# Designing a minibinder for a GreA/GreB C-terminal domain protein

The target was a transcription elongation factor GreA/GreB C-terminal domain-containing protein from Mucilaginibacter: MRTIPLILTKEEYKLLTDQYESVTTPVFNKQKLFQELKDAKIVGPQSMPLNVVSSNSDVLIWNINKNQTFSISIVAEDSPERGTNKIRVTDPIVVALLGYPAGAMTEWEMKDGINKFKVISVGQGRVDDALAGHHRS

The starting design was a 63-residue minibinder: PRYWSSYKEWFLRYLYRLLENFNDSEERARFLRQVLEVFKDMSPEELRQLLEAFIRQFAFASQ

The two are predicted to dock like this:
Amino acid sequence: MRTIPLILTKEEYKLLTDQYESVTTPVFNKQKLFQELKDAKIVGPQSMPLNVVSSNSDVLIWNINKNQTFSISIVAEDSPERGTNKIRVTDPIVVALLGYPAGAMTEWEMKDGINKFKVISVGQGRVDDALAGHHRS
Amino acid sequence: PRYWSSYKEWFLRYLYRLLENFNDSEERARFLRQVLEVFKDMSPEELRQLLEAFIRQFAFASQ
């Protein structure tokens, strides 16, 4: 699978570098982060493309291995926002997708193994209950 | 294949109706454009799998 240059803010770049340096990060993920961060493009927040997953994005994601879609609203670690789909920027799923544009596909090792994720859509600051309201029992 | 085109049209109609819940018409349009660009690069098999995933999700969330 071809790697693409991530587009990151300085804060996001630091977050991913911290993950790369963490002793708990799986080797598979470290190897991917090394290649991604090597060629990453650093931009200011005002220059972040609207279709790129960032620290305040609403993201529609397809887990291809499980054939499931789900939506997350990414929030800063110190955000007062709470909710079932409010996912902190340090969560593994966010770390896997940060800096990728809509349409991108990447692999990430989760607790249940390596999963392929495709970014279907990126929006800014929205929670769509119809799309995010996946009911599980 | 022809079923591939039918899946695209049917899926876009479903997405459009769900997006009526968005407050911002420009955000709805941007969402649809992004989905269309993603669809362009997908094989018929991938589109079928994604459509099935969305149908499952929407069937449970349509209350």

The site lay mainly on target strands, where nonpolar Leu60, Trp62 and Ile120 sat among polar residues such as Asp58, Asn67, Thr69, Ser71 and Ser121. The binder had three helices and at first could not be placed reliably on the target. All structures and outcomes here were computed, not measured.

## 1. Positions 18, 19 and 27

The binder's leucine 18 to phenylalanine, leucine 19 to aspartate and glutamate 27 to glutamine gave, by the model's reckoning, about as good a binder as the start. Neither new helix 1 residue held a contact, and Gln27 in helix 2 only grazed target Val127. The starting design was retained.

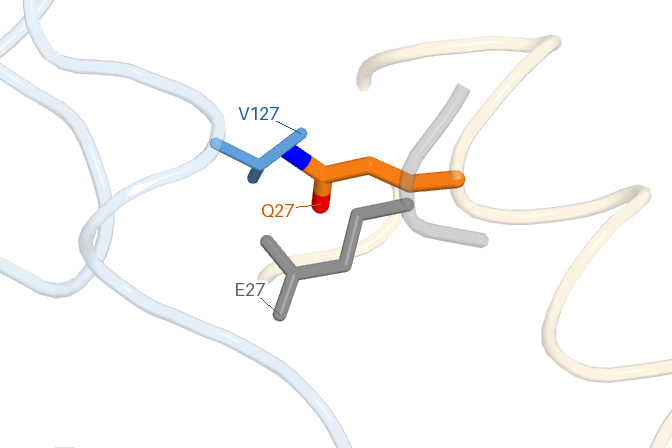
Glutamate 27 to glutamine near target Val127, with the old side chain gray, the new one orange and the target blue. In every panel, a dashed line is a polar contact in that particular model; the text follows the consensus of the predictions, so the two can differ.

## 2. Positions 19 and 46

With leucine 19 to methionine and glutamate 46 to proline, the variant was predicted to bind worse, and it was dropped. Proline may have disturbed helix 3, but there was no reliable complex in which to check.

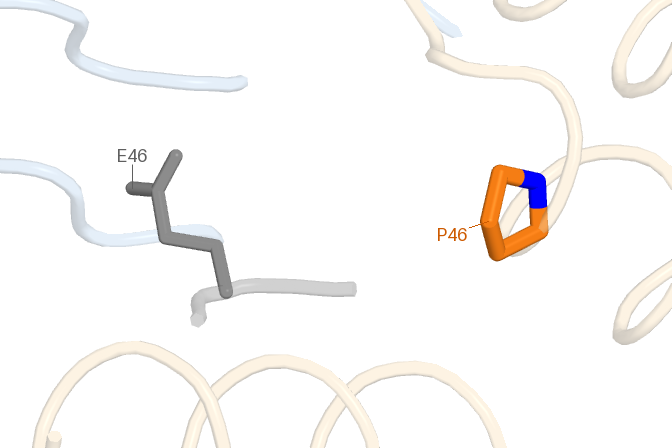
Glutamate 46 to proline, with no target residue near enough to draw.

## 3. Positions 34 and 54

The computed consequence of glutamine 34 to isoleucine in helix 2 and phenylalanine 54 to asparagine in helix 3 was weakened binding. Placement remained uncertain, so contacts could not explain the loss. Neither mutation was kept.

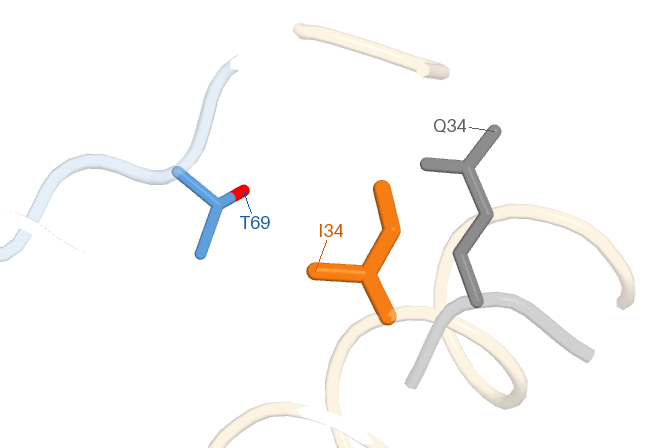
Glutamine 34 to isoleucine, with target Thr69.

## 4. Positions 18 and 24

Leucine 18 to serine in helix 1 and aspartate 24 to glutamate in the following loop made a binder modelled as roughly equal to the start. It still found no definite position on the target, and the start remained the best design so far.

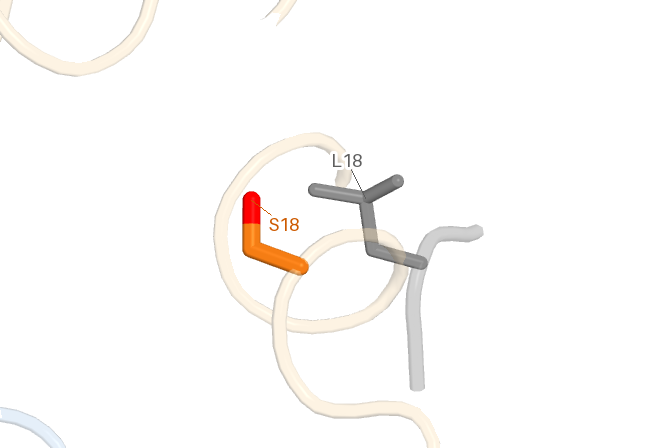
Leucine 18 to serine, with no target residue within drawing range.

## 5. Positions 27 and 35

With glutamate 27 to threonine and valine 35 to alanine, the variant was predicted to bind far better, and both mutations were carried forward. Helix 2 now lay along a target strand, with Thr27 brushing target Gln124 and Ala35 just reaching target Ile120 and Ser121.

Such light contacts suggested that an obstacle had been removed. Alanine is smaller than valine and more at home in a helix, while losing glutamate may have eased repulsion from target Asp58. Neither mutation was tested alone, although removing the same charge in trial 1 had brought no gain.

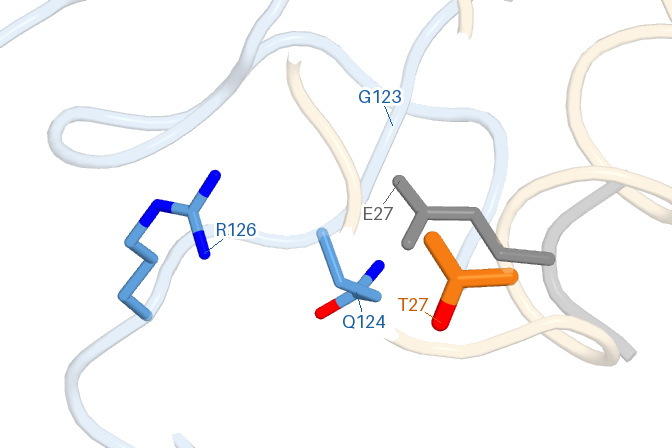
Glutamate 27 to threonine, with target Gly123, Gln124 and Arg126.

## 6. Positions 26 and 31

Glutamate 26 to arginine and phenylalanine 31 to methionine, both in helix 2, strengthened predicted binding and were kept. Position 26 had no lasting contact in either form. Phe31 had rested on target Leu60 and Ser121 through Gly123; Met31 gave up Leu60 and a backbone hydrogen bond to Ser121 but reached target Asp58 and Val59.

Binder Phe22 also met target Ser71, and binder Gln34 met target Val122. Flexible methionine may have fitted between the strands better than a rigid ring, though the charge reversal could have contributed.

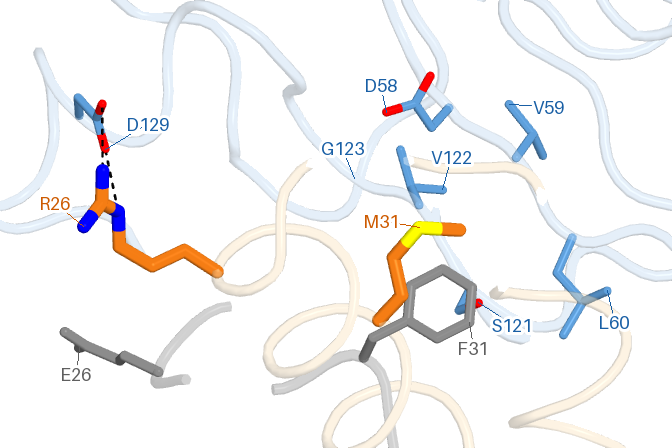
Phenylalanine 31 to methionine and glutamate 26 to arginine, with target Asp58, Val59, Leu60 and Ser121 through Gly123.

## 7. Positions 14, 35 and 49

Tyrosine 14 to asparagine, alanine 35 to leucine and glutamine 49 to tryptophan produced a far weaker binder in the model and were discarded. Position 14 lost a faint contact with target Thr69. Trp49 kept target Trp62 and a backbone hydrogen bond to target Asn67, but no longer packed against the latter. Leu35 pressed on target Ile120, while binder Met31 left target Asp58 and Val59, perhaps because the added bulk displaced helix 2.

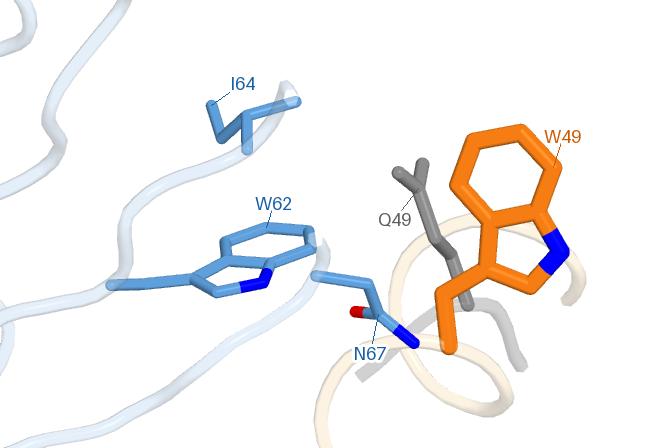
Glutamine 49 to tryptophan, with target Trp62, Ile64 and Asn67.

## 8. Positions 27 and 49

With threonine 27 to arginine and glutamine 49 to lysine, the variant was expected to bind about the same. Where Thr27 had simply touched target Asp58, Arg27 formed a salt bridge. Lys49 preserved glutamine's contacts and added a hydrogen bond to the backbone of target Ile64. Exposed polar bonds compete with water, which may explain why they bought nothing. Neither mutation was adopted.

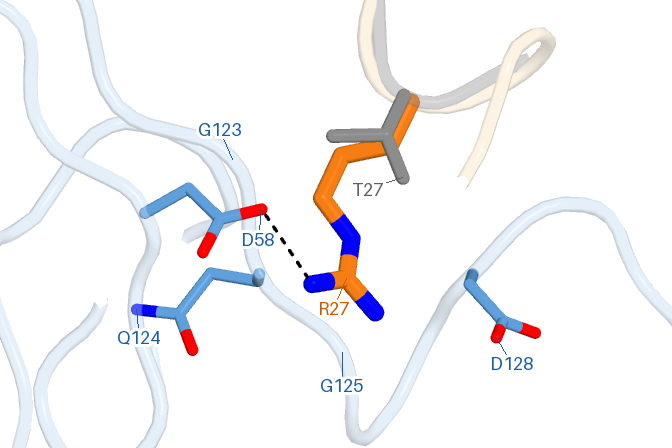
Threonine 27 to arginine, with target Asp58, Gly123 and Gln124.

## 9. Positions 34 and 42

The predicted consequence of glutamine 34 to leucine and methionine 42 to aspartate was greatly weakened binding, with no dependable placement, and both were rejected. Gln34 had hydrogen-bonded to the backbone of target Val122, which a leucine side chain cannot do. Met42, in a loop, had covered target Trp62 and Lys118, a task ill suited to a short, charged residue. Either loss could have been responsible.

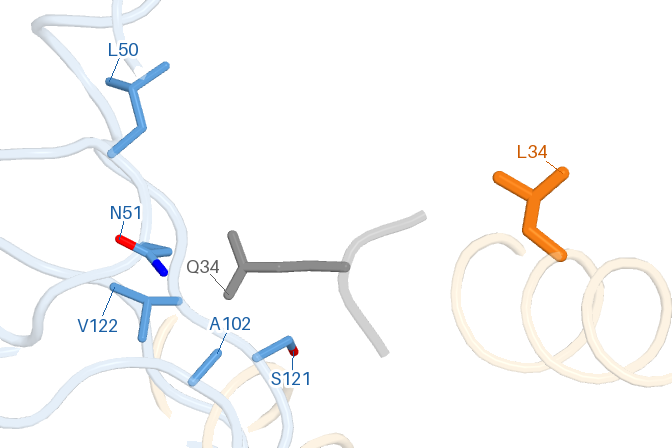
Glutamine 34 to leucine, overlaid on the earlier complex with target Asn51, Ser121 and Val122.

## 10. Positions 22 and 34

Phenylalanine 22 to serine and glutamine 34 to methionine gave, by the model's reckoning, a far weaker binder, which lost its defined position and was set aside. Serine could hardly replace a loop ring that had spanned target Asp58 and Ser71 through Ser73. Methionine lacked the amide that had bonded to target Val122, so both mutations were suspects.

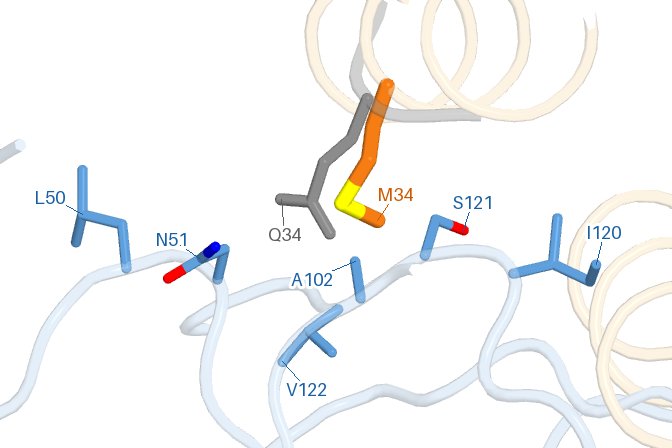
Glutamine 34 to methionine, overlaid on the earlier complex with target Asn51, Ser121 and Val122.

## 11. Positions 39 and 54

With phenylalanine 39 to valine and phenylalanine 54 to leucine, the variant was predicted to bind better and became the best design so far. Val39 gave up the ring's contact with target Ile120, while position 54 began to graze target Thr69.

Elsewhere, binder Arg30 hydrogen-bonded to target Gln124, and binder Val38 and Ala53 reached target Lys118 and Gln68, respectively, although binder Phe22 and Met31 shed some packing. Smaller side chains may have let the helices settle differently.

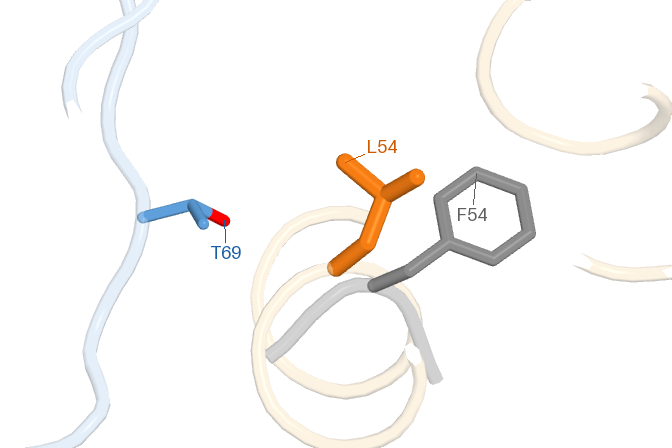
Phenylalanine 54 to leucine, with target Thr69.

## 12. Positions 21, 22 and 35

Asparagine 21 to glycine, phenylalanine 22 to glutamine and alanine 35 to methionine sharply weakened computed binding and were not kept. The binder loop lost a backbone hydrogen bond with target Val127 and all the ring's packing on target Asp58 and Gly123 through Arg126. Met35 made more contact than alanine, against target Ile120 and Ser121, but as in trial 7, a larger residue there accompanied a loss.

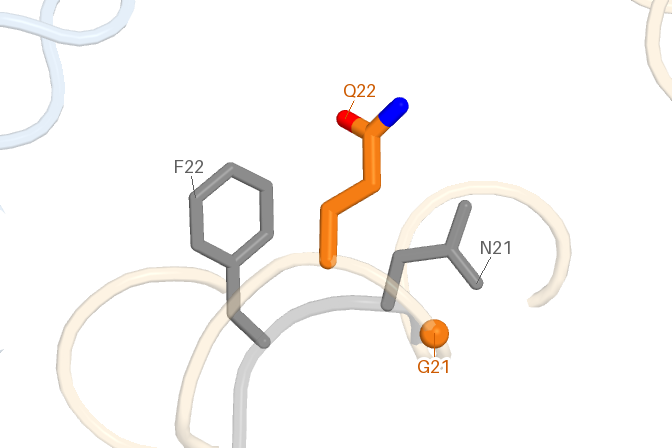
Phenylalanine 22 to glutamine and asparagine 21 to glycine, with no target residue close enough to show.

## 13. Positions 49 and 53

Glutamine 49 to lysine and alanine 53 to methionine, both in helix 3, made a binder modelled as far weaker, and it was discarded. The binder shifted. Both new residues touched target Trp62, but the backbone hydrogen bonds from position 49 to target Asn67 and from position 53 to target Thr69 disappeared. Since Lys49 had been tolerated in trial 8, bulk at 53 seemed the likelier cause.

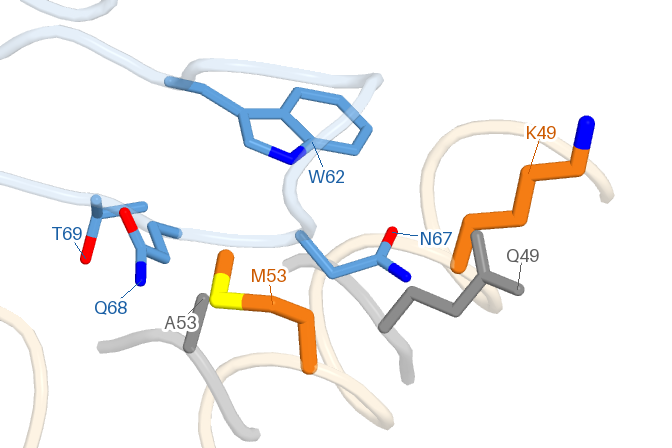
Alanine 53 to methionine and glutamine 49 to lysine, with target Trp62 and Asn67 through Thr69.

## 14. Positions 53 and 54

With alanine 53 to glutamine and leucine 54 to threonine, the variant was predicted to bind far worse and was dropped. Gln53 still hydrogen-bonded to target Thr69, but Thr54 lost touch with it. The binder moved, gaining helix 1 contacts with target Thr69 and Ser71 while helix 2 lost contacts with target Leu50, Ala102 and Gln124. Again, a longer residue at 53 may have acted as a wedge.

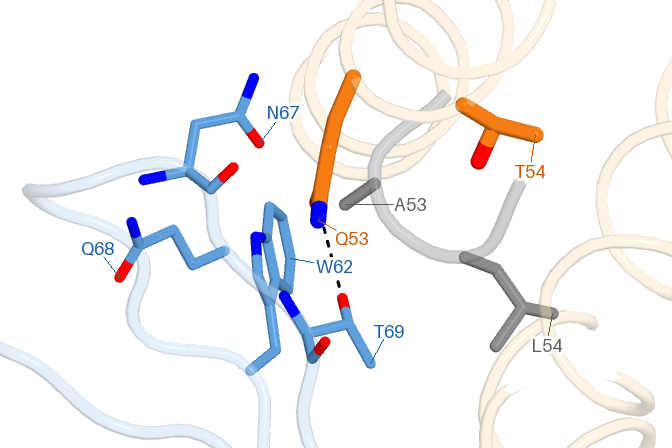
Alanine 53 to glutamine and leucine 54 to threonine, with target Trp62 and Asn67 through Thr69.

## 15. Positions 31 and 50

The computed consequence of methionine 31 to leucine and leucine 50 to proline was much weaker binding, with no reliable complex, and neither was retained. Met31 had lain along target Ser121 through Gly123, and binder Leu50 had bridged target Trp62 and Ile120. Proline probably disrupted helix 3, though branched leucine at 31 may also have fitted poorly.

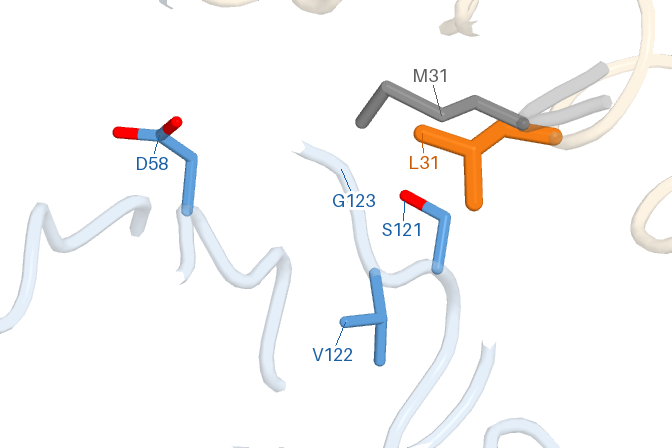
Methionine 31 to leucine, overlaid on the earlier complex with target Asp58 and Ser121 through Gly123.

## 16. Positions 7, 18 and 29

Tyrosine 7 to valine, leucine 18 to alanine and alanine 29 to arginine gave a stronger binder by the model's reckoning, and all were carried forward. Positions 7 and 29 had no persistent contact before or after. Ala18 stayed against target Leu60 and gained a backbone hydrogen bond to target Ser71.

As the binder shifted, its Leu19 reached target Leu60 and its Phe22 reached target Ser71 and Ile72, while its Arg30 and Gln34 lost some contacts. Alanine may have let helix 1 approach more closely, but its effect was not isolated.

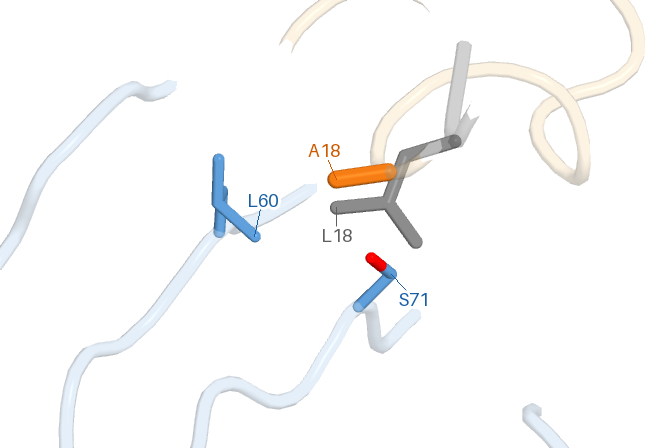
Leucine 18 to alanine, with target Leu60 and Ser71.

## 17. Positions 21, 33 and 62

With asparagine 21 to alanine, arginine 33 to glutamate and serine 62 to alanine, the variant was expected to bind far worse and was rejected. Position 21 still brushed target Asn85, and the other two held no contact in either form, so local contacts explained little. Farther away, binder Gln49 lost its hydrogen bond to target Ile64 and its packing on target Asn67, though other residues gained contacts.

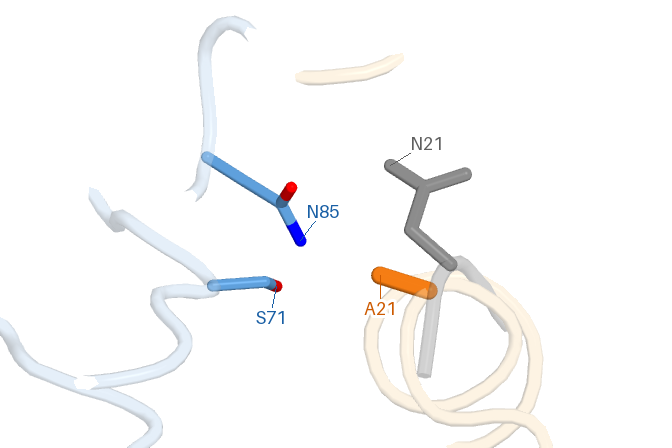
Asparagine 21 to alanine, with target Ser71 and Asn85.

## What the predictions favor

The best design overall came from trial 16, with a confidently modelled interface and far better predicted binding than the start: PRYWSSVKEWFLRYLYRALENFNDSRTRRRMLRQALEVVKDMSPEELRQLLEALIRQFAFASQ

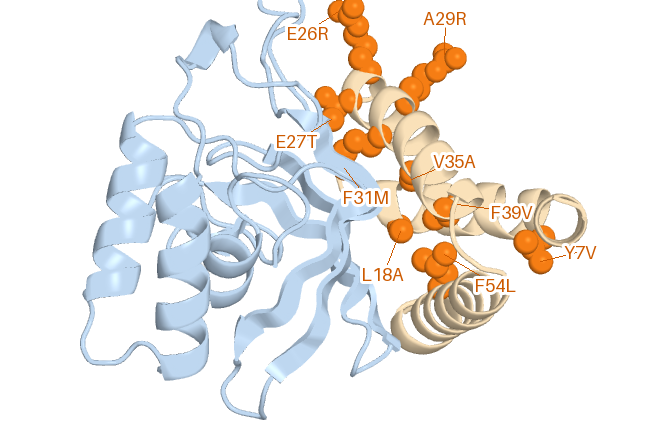
The final complex, with the target pale blue, the binder pale orange and side chains that differ from the start as orange spheres.

The predictions favored nonpolar side chains spread across the target's strands. Binder Ala18 and Leu19 covered target Leu60, binder Met42 and Leu50 met target Trp62, and binder Val38 and Val39 reached target Ile120 in the final complex. The binder's aromatic Phe22 lay over target Asp58, Ser71 and Ile72, its flexible Met31 spanned two strands, and its Leu54 rested on target Thr69.

The favored polar residues bonded to the target's backbone: binder Thr27, Gln34, Gln49 and Arg56 to target Gln124, Val122, Ile64 and Asn67, respectively. An added salt bridge brought no evident benefit.

Where the helices approached the strands, at binder positions 18, 35 and 53, the predictions favored alanine. They argued against bulk at 35 or 53, proline in helix 3, polar replacements at 22, 42 or 54, and loss of the amide at 34. Because every trial combined mutations, each of these preferences remained an inference.